Client: What surface does this nanobody cover on its target, a DUF4180 domain-containing protein?

Target: MPDVIRERAGVAVLTCDPDGPPVATVQDALDLIGASFLGAEAVAVPVARLDERFFSLGTRLAGEIMQKFANYRLRLAVVGDVSAHVAASPALRALVHESGTAGHVWFVPDLDALDDRLRAVA

Starting nanobody: QLQLVESGGGLVQAGGSLRLSCTASGSTLVMGWFRQGPGKEREFVASILIEEDREYYADSVKGRFTISRDNAKNTLYLQMNSLKSEDTAVYYCAAIRRSLRSRSEAHWGKGTRVTVSS

Predicted starting complex, target first:
């Protein structure tokens, strides 16, 4: 299924298909940002599409991607179960904890949780 | 308020070419083109991420249209080649404003009409 912009809790969200191409590089993230032009305020990326290097903070991939979303004033929602990654990485656990409702990057377990978070900030 | 002024629309025969221009009154993060044909909804044509200088195109125009910009003139261009009757539409310049203090906001031009005769 393609990545589709759809309204979620009153917010236009580029909802990325779990079976789509990997988001493995900063360029892959920029392609999602470009696809969001005037159609979305947020991009929801399933954990299944994120390269393992995203969750290894020493690679700086997550930081660079998050910076691009910030630069383009676009919210990034990482959707899915990150419990195994969090268990393996205290640094990632701290990042996920700090990225609550105040940041432009959200970690949510599923799309229903994303919708609840979007309603809470509306 | 960001001002976007389009020009370059007109009547052209199928197979012909036309270049649209859009001048912006201020800094932008993203600029692009949308179009609305008769009886149709507005659709995406092309965009460019300003900082990265990266271009994106709708499938229907890939290989025929080229988006570009002139930073010195703060002007966006759309070069339209191999025009088809289905390219007939009002073409709108669109942008997201560069701002340090506000959420990104969409800005639209008034549009410029392109008519492709068969």
């Amino acid at each position: 299924m393609p990545d589709v912009i759809r309204e979620r809790a009153g917010v236009a969200v580029l909802t990325c298909d779990p079976d789509g191409p990997p988001v493995a590089t900063v360029q892959d993230a920029l392609d999602l940002i470009g696809a969001s032009f005037l159609g979305a305020e947020a991009v929801a990326v399933p954990v299944a599409r994120l390269d393992e290097r995203f969750f290894s903070l020493g690679t700086r991939l997550a930081g660079e991607i998050m910076q691009k979303f910030a630069n383009y004033r676009l919210r990034l929602a990482v959707v899915g179960d990150v419990s195994a990654h969090v268990a393996a990485s205290p640094a990632l656990r701290a990042l996920v904890h700090e990225s609550g409702t105040a940041g432009h990057v959200w970690f949510v377990p599923d799309l229903d949780a994303l919708d609840d978070r979007l309603r809470a900030v509306a | 308020q960001l001002q976007l002024v389009e020009s370059g629309g007109g009547l052209v025969q199928a197979g012909g070419s036309l270049r649209l221009s859009c001048t912006a009154s201020g800094s932008t993060l993203v600029m692009g083109w949308f179009r609305q044909g008769p009886g149709k909804e507005r659709e995406f044509v092309a965009s460019i991420l300003i900082e990265e200088d990266r271009e994106y195109y709708a499938d229907s125009v890939k290989g025929r249209f080229t988006i570009s910009r002139d930073n010195a003139k703060n002007t966006l261009y759309l070069q339209m080649n191999s025009l088809k009757s289905e390219d007939t539409a009002v073409y709108y310049c669109a942008a997201i404003r560069r701002s340090l203090r506000s959420r990104s906001e969409a800005h639209w031009g008034k549009g410029t009409r392109v008519t492709v005769s068969s």

Consultant: A mostly helical patch, where the target's L30, I33 and Y72 join loop residues F37 and L38 in a hydrophobic surface. Binder L29, V30, F34, L49, I96 and W108 cover it, while binder E52, R54 and R103 form salt bridges with target K68, D31 and E41, respectively. Numbering runs sequentially along each chain, without an antibody scheme. All structures and outcomes here are computed predictions, not laboratory measurements.

Client: Taking the start as the template, our running best, what does S47M+E52I do?

Consultant: Predicted binding is far weaker. In the template, binder S47 rests against target F37, while E52 touches target L30, pairs with K68 and hydrogen-bonds to Y72. Isoleucine can make neither polar link, which may matter, but the variant has no reliable pose to confirm it.

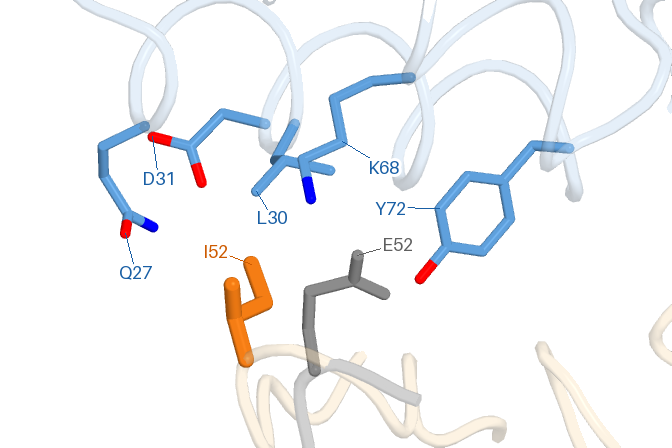
Binder edit E52I, with the old side chain gray, the new one orange and target residues, including L30, K68 and Y72, blue. Dashes in these pictures mark polar contacts in a single prediction; the description keeps to bonds found in a majority of the models.

Client: What about L29W+L49Y?

Consultant: It underperforms badly in silico. Binder L29 lies against target Y72 and R73, and L49 against target I33 and Y72. Larger rings could crowd the space around Y72, although their placement is too uncertain to tell.

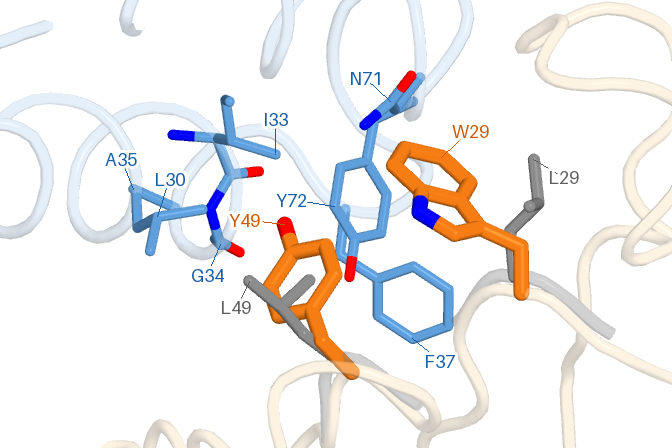
L29W+L49Y laid onto the template's pose, with target I33, F37 and Y72.

Client: And E52W+Y56V?

Consultant: Predicted affinity decreases. Tryptophan removes the charge facing target K68, and valine cannot reproduce binder Y56's hydrogen bond to the backbone of target L30. Either loss could contribute, but no dependable pose emerges.

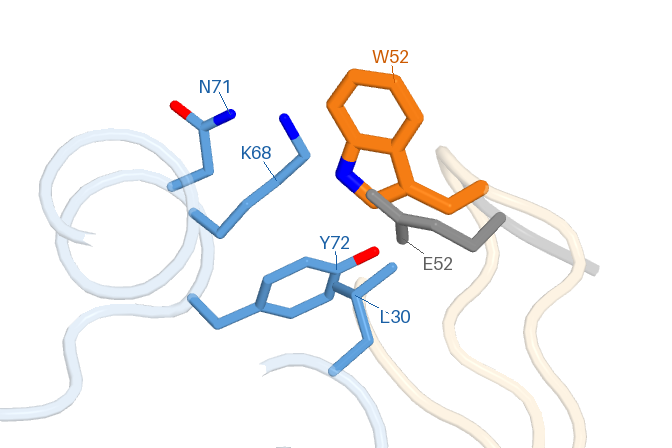
E52W beside target L30, K68, N71 and Y72.

Client: How does V30Y+E52G fare?

Consultant: The pair is predicted to impair binding. Binder V30 contacts target F37 and Y72, where tyrosine may be too large, and glycine deletes the side chain that reaches target K68. The new contacts cannot be assigned with confidence.

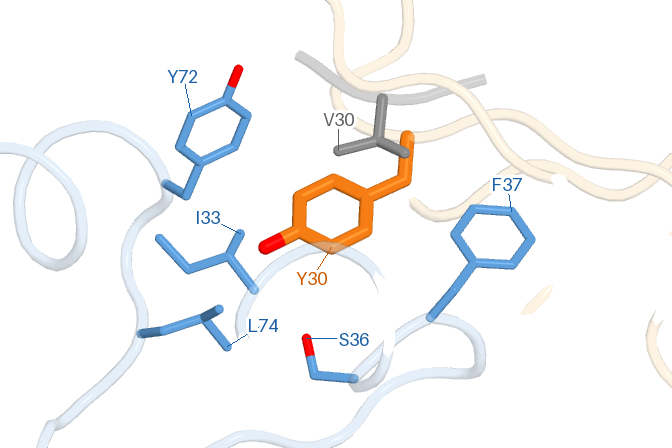
V30Y with target I33, F37 and Y72.

Client: What happens with V30I+S104P?

Consultant: Predicted binding is essentially unchanged, so the template stays. Binder I30 meets target F37 and Y72 as valine does, and position 104 only grazes target R73 either way. Elsewhere, binder L49 gains target L30 while L29 loses its packing against R73. An extra methyl group at binder position 30 appears tolerable.

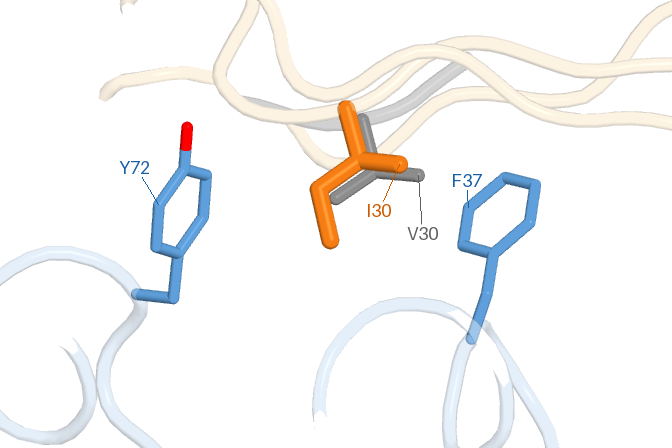
V30I next to target F37 and Y72.

Client: And the round with S47R+E52Y?

Consultant: It is expected to reduce affinity. Arginine brings a charge to the position touching target F37, and tyrosine gives up the salt bridge to target K68. Both are plausible costs, though the variant cannot be reliably placed.

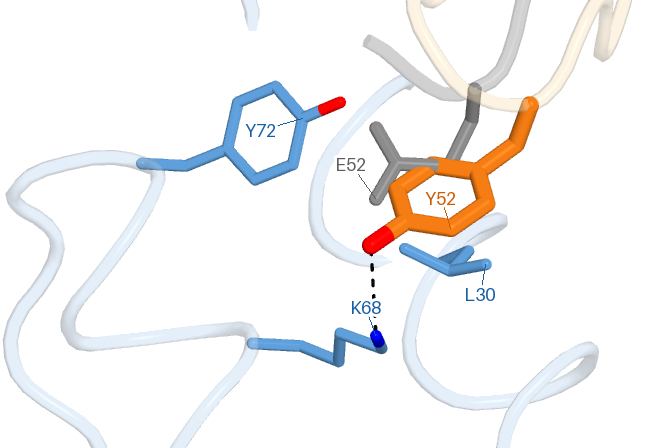
E52Y with target L30, K68 and Y72.

Client: What comes of G32F+E52M?

Consultant: Predicted affinity decreases sharply. Binder G32 just brushes target F37, so a ring there might collide with it, and methionine lacks the carboxylate that engages target K68 and Y72. Without a trustworthy pose, these remain inferences.

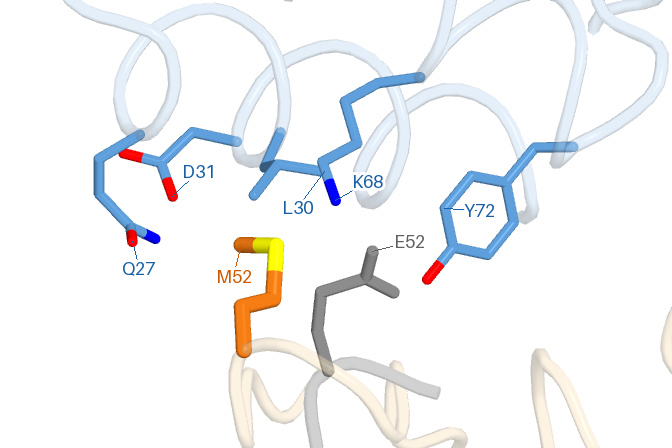
E52M among target L30, D31, K68 and Y72.

Client: How about S47W+E51M?

Consultant: It performs on a par with the template in silico and is not kept. Binder W47 retains the contact with target F37, adding packing on G34 and a hydrogen bond to its backbone. Binder M51 lies against target N71 and Y72, where glutamate hardly reaches Y72, while L29 loses its packing against target R73. Added contacts need not mean a better design.

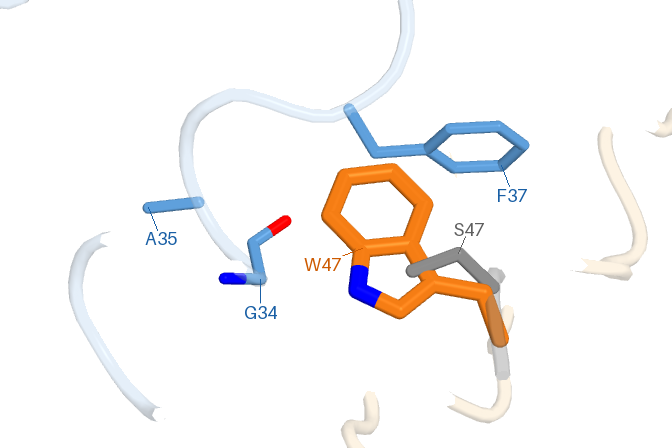
S47W beside target G34, A35 and F37.

Client: What does G32A+L49D do?

Consultant: It is predicted to impair binding severely. Aspartate replaces a leucine lying against target I33 and Y72, and burying a charge there is probably costly. Alanine also adds bulk near target F37, so with no credible pose, neither edit can take the blame alone.

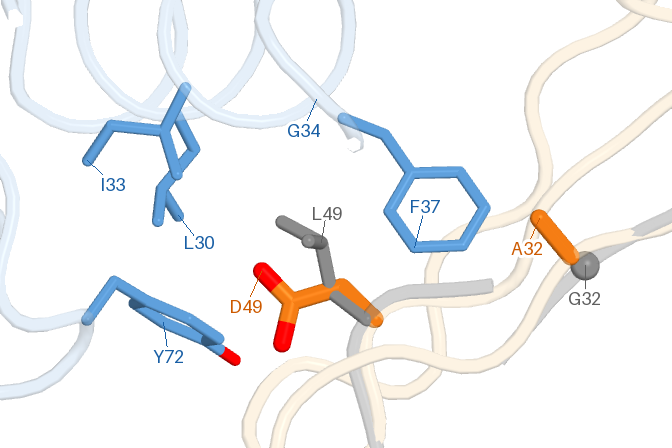
G32A+L49D laid onto the template's pose, with target I33, F37 and Y72.

Client: And Y56H+A94G?

Consultant: Predicted affinity holds about level, leaving the template as it is. Binder H56 contacts target G34 and A35, giving up tyrosine's packing on D31 and hydrogen bond to L30. Binder position 94, already marginal to target F37 and L38, now skims only F37. Again, binder L49 gains target L30 and L29 loses R73.

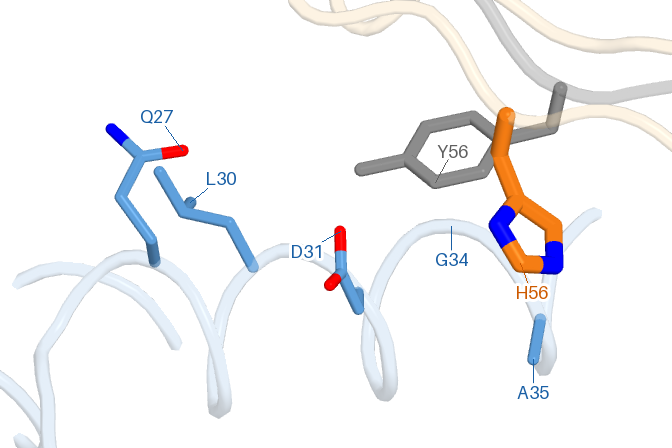
Y56H with target L30, D31, G34 and A35.

Client: What is the result for M31L+L49S?

Consultant: Modelled binding is much weaker. Binder M31 scarcely touches target F37, whereas L49 covers target I33 and Y72, which a small polar serine would struggle to do. That suggests lost hydrophobic packing, but the pose is uncertain and M31L could also affect the nanobody's fold.

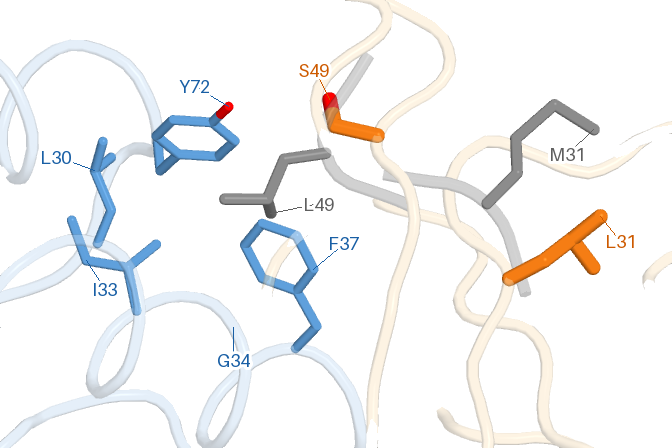
M31L+L49S near target I33, F37 and Y72.

Client: How does R54S+Y56K compare?

Consultant: There is no clear change in silico, so neither edit is adopted. Binder S54 keeps a hydrogen bond to target Q27 but loses arginine's salt bridge to D31, and K56 trades tyrosine's contacts for target A35. New packing of binder L49 on target L30 and A94 on L38 may compensate.

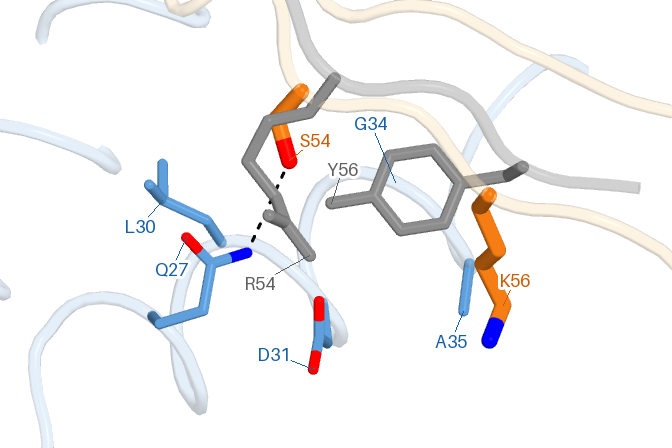
R54S+Y56K with target Q27, D31 and A35.

Client: What about G32Y+A94L?

Consultant: This pair underperforms in silico. Binder G32 and A94 both lightly touch target F37, and A94 also grazes L38. Enlarging both may leave that target loop too little room, though no firm pose shows it.

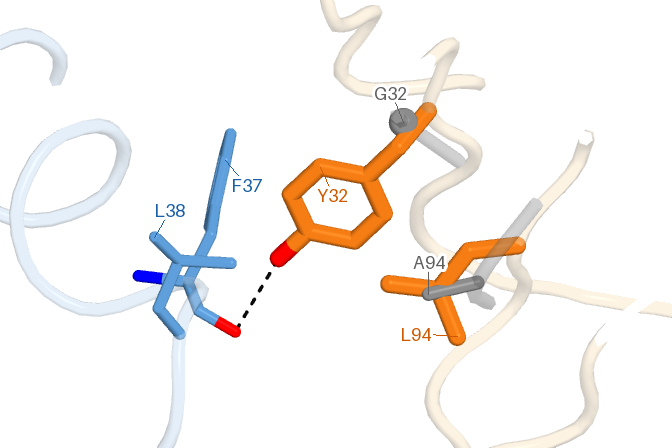
G32Y+A94L beside target F37 and L38.

Client: And E52D+E105P?

Consultant: Predicted affinity increases greatly, and this becomes the template. Binder D52 keeps glutamate's links to target L30, K68 and Y72, adding packing against K68 and a hydrogen bond from its own backbone to Y72. The shorter acid plausibly draws the loop closer while preserving the charge pair. Binder L49 and A94 also gain target L30 and L38, respectively. Position 105 has no steady target contact before or after, but proline could stiffen the binder's loop, so the credit cannot be divided.

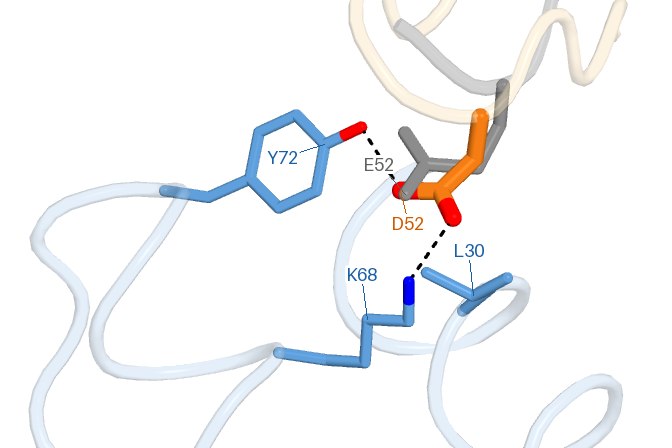
E52D with target L30, K68 and Y72.

Client: On that template, what does R54H+R103F do?

Consultant: It is expected to enhance affinity, and both edits are carried forward. Binder H54 still hydrogen-bonds to target Q27, replaces the D31 salt bridge with hydrogen bonds to that residue's side chain and backbone, and lies against L30 and D31. A compact polar ring may suit this helix better. Binder F103 has no steady contact: the salt bridge to target E41 goes, but so does a likely repulsion from target R75. Among other shifts, binder S47 gains a hydrogen bond to the target's G34 backbone, while Y56 loses those to L30 and D31. Either edit could be responsible.

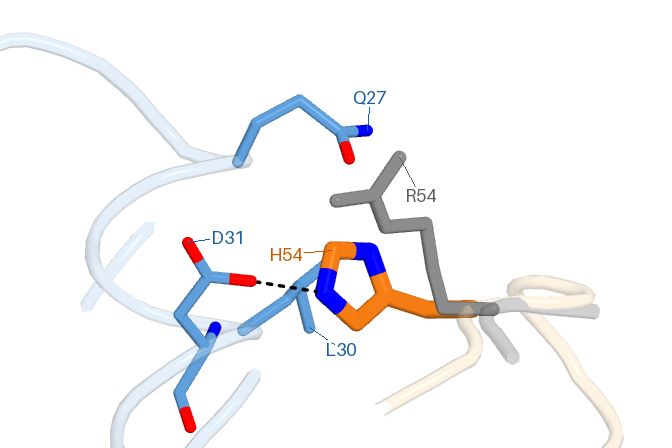
R54H beside target Q27, L30 and D31.

Client: How does I50T+Y56R fare?

Consultant: Predicted binding is weaker than the template's. Binder R56 keeps target G34 and A35 and hydrogen-bonds to the G34 backbone, but drops D31. Meanwhile binder S47 loses its own bond to G34, V30 loses target Y72 and F44 loses target F37, although F103 gains target E41. Binder position 50 only skims Y72 either way, so any effect of threonine is probably indirect.

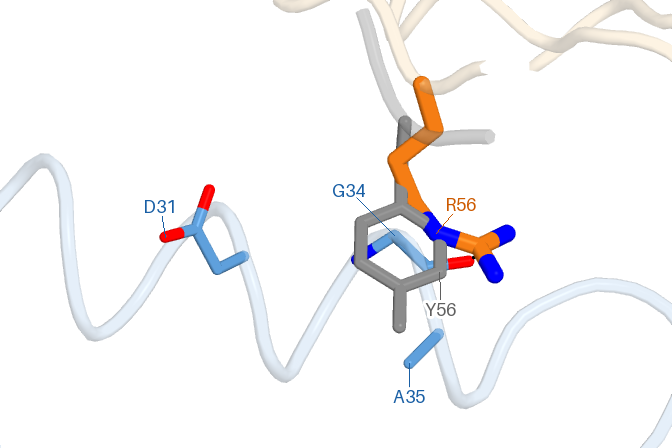
Y56R with target D31, G34 and A35.

Client: And L49F+I96P?

Consultant: It underperforms by a wide margin in silico. In the template, binder L49 nestles among target L30, I33, G34 and Y72, and I96 covers target F37 and L38. Phenylalanine may fit poorly and proline may distort the backbone, but the variant's pose is unresolved.

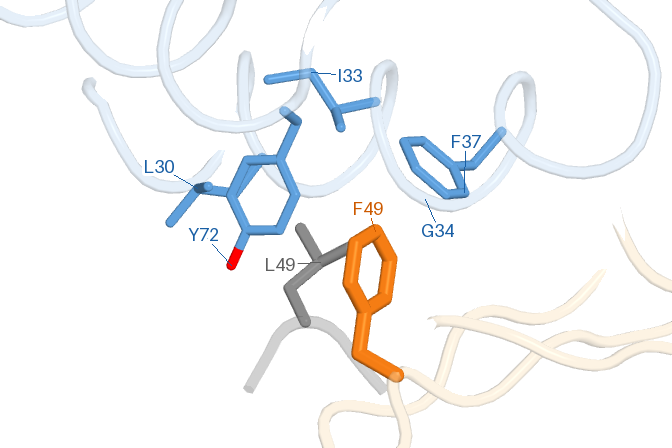
L49F among target L30, I33, G34 and Y72.

Client: Which design comes out best overall?

Consultant: The one carrying E52D+R54H+R103F+E105P. It far outperforms the start in silico, with a confidently predicted interface.

Final nanobody: QLQLVESGGGLVQAGGSLRLSCTASGSTLVMGWFRQGPGKEREFVASILIEDDHEYYADSVKGRFTISRDNAKNTLYLQMNSLKSEDTAVYYCAAIRRSLRSFSPAHWGKGTRVTVSS

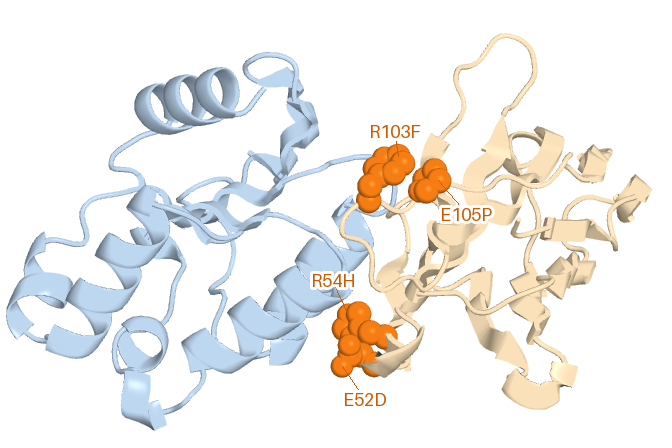
The final complex, with the target pale blue, the binder pale orange and the side chains of E52D+R54H+R103F+E105P as orange spheres.

Client: So what does this target want from a binder?

Consultant: The predictions favor hydrophobic cover with well-placed polar partners. Binder L29, V30 and L49 supply aliphatic side chains around target Y72, while F34, I96 and W108 cover the target's F37 and L38 loop. Binder position 52 favors an acid facing target K68 and Y72, aspartate in the best design. That design also offers histidine at 54 to target Q27 and D31, and has no positive charge at 103 near target R75. Binder positions 47 and 56 look more permissive, with tryptophan tolerated at 47 and histidine or lysine at 56, though not every replacement fares as well.

Because the edits all come in pairs, single-position lessons are inferences. Still, the predictions argue against removing the acid at binder position 52, replacing leucine at 49 with an aromatic or polar residue, or enlarging glycine at 32: every variant doing so underperforms in silico.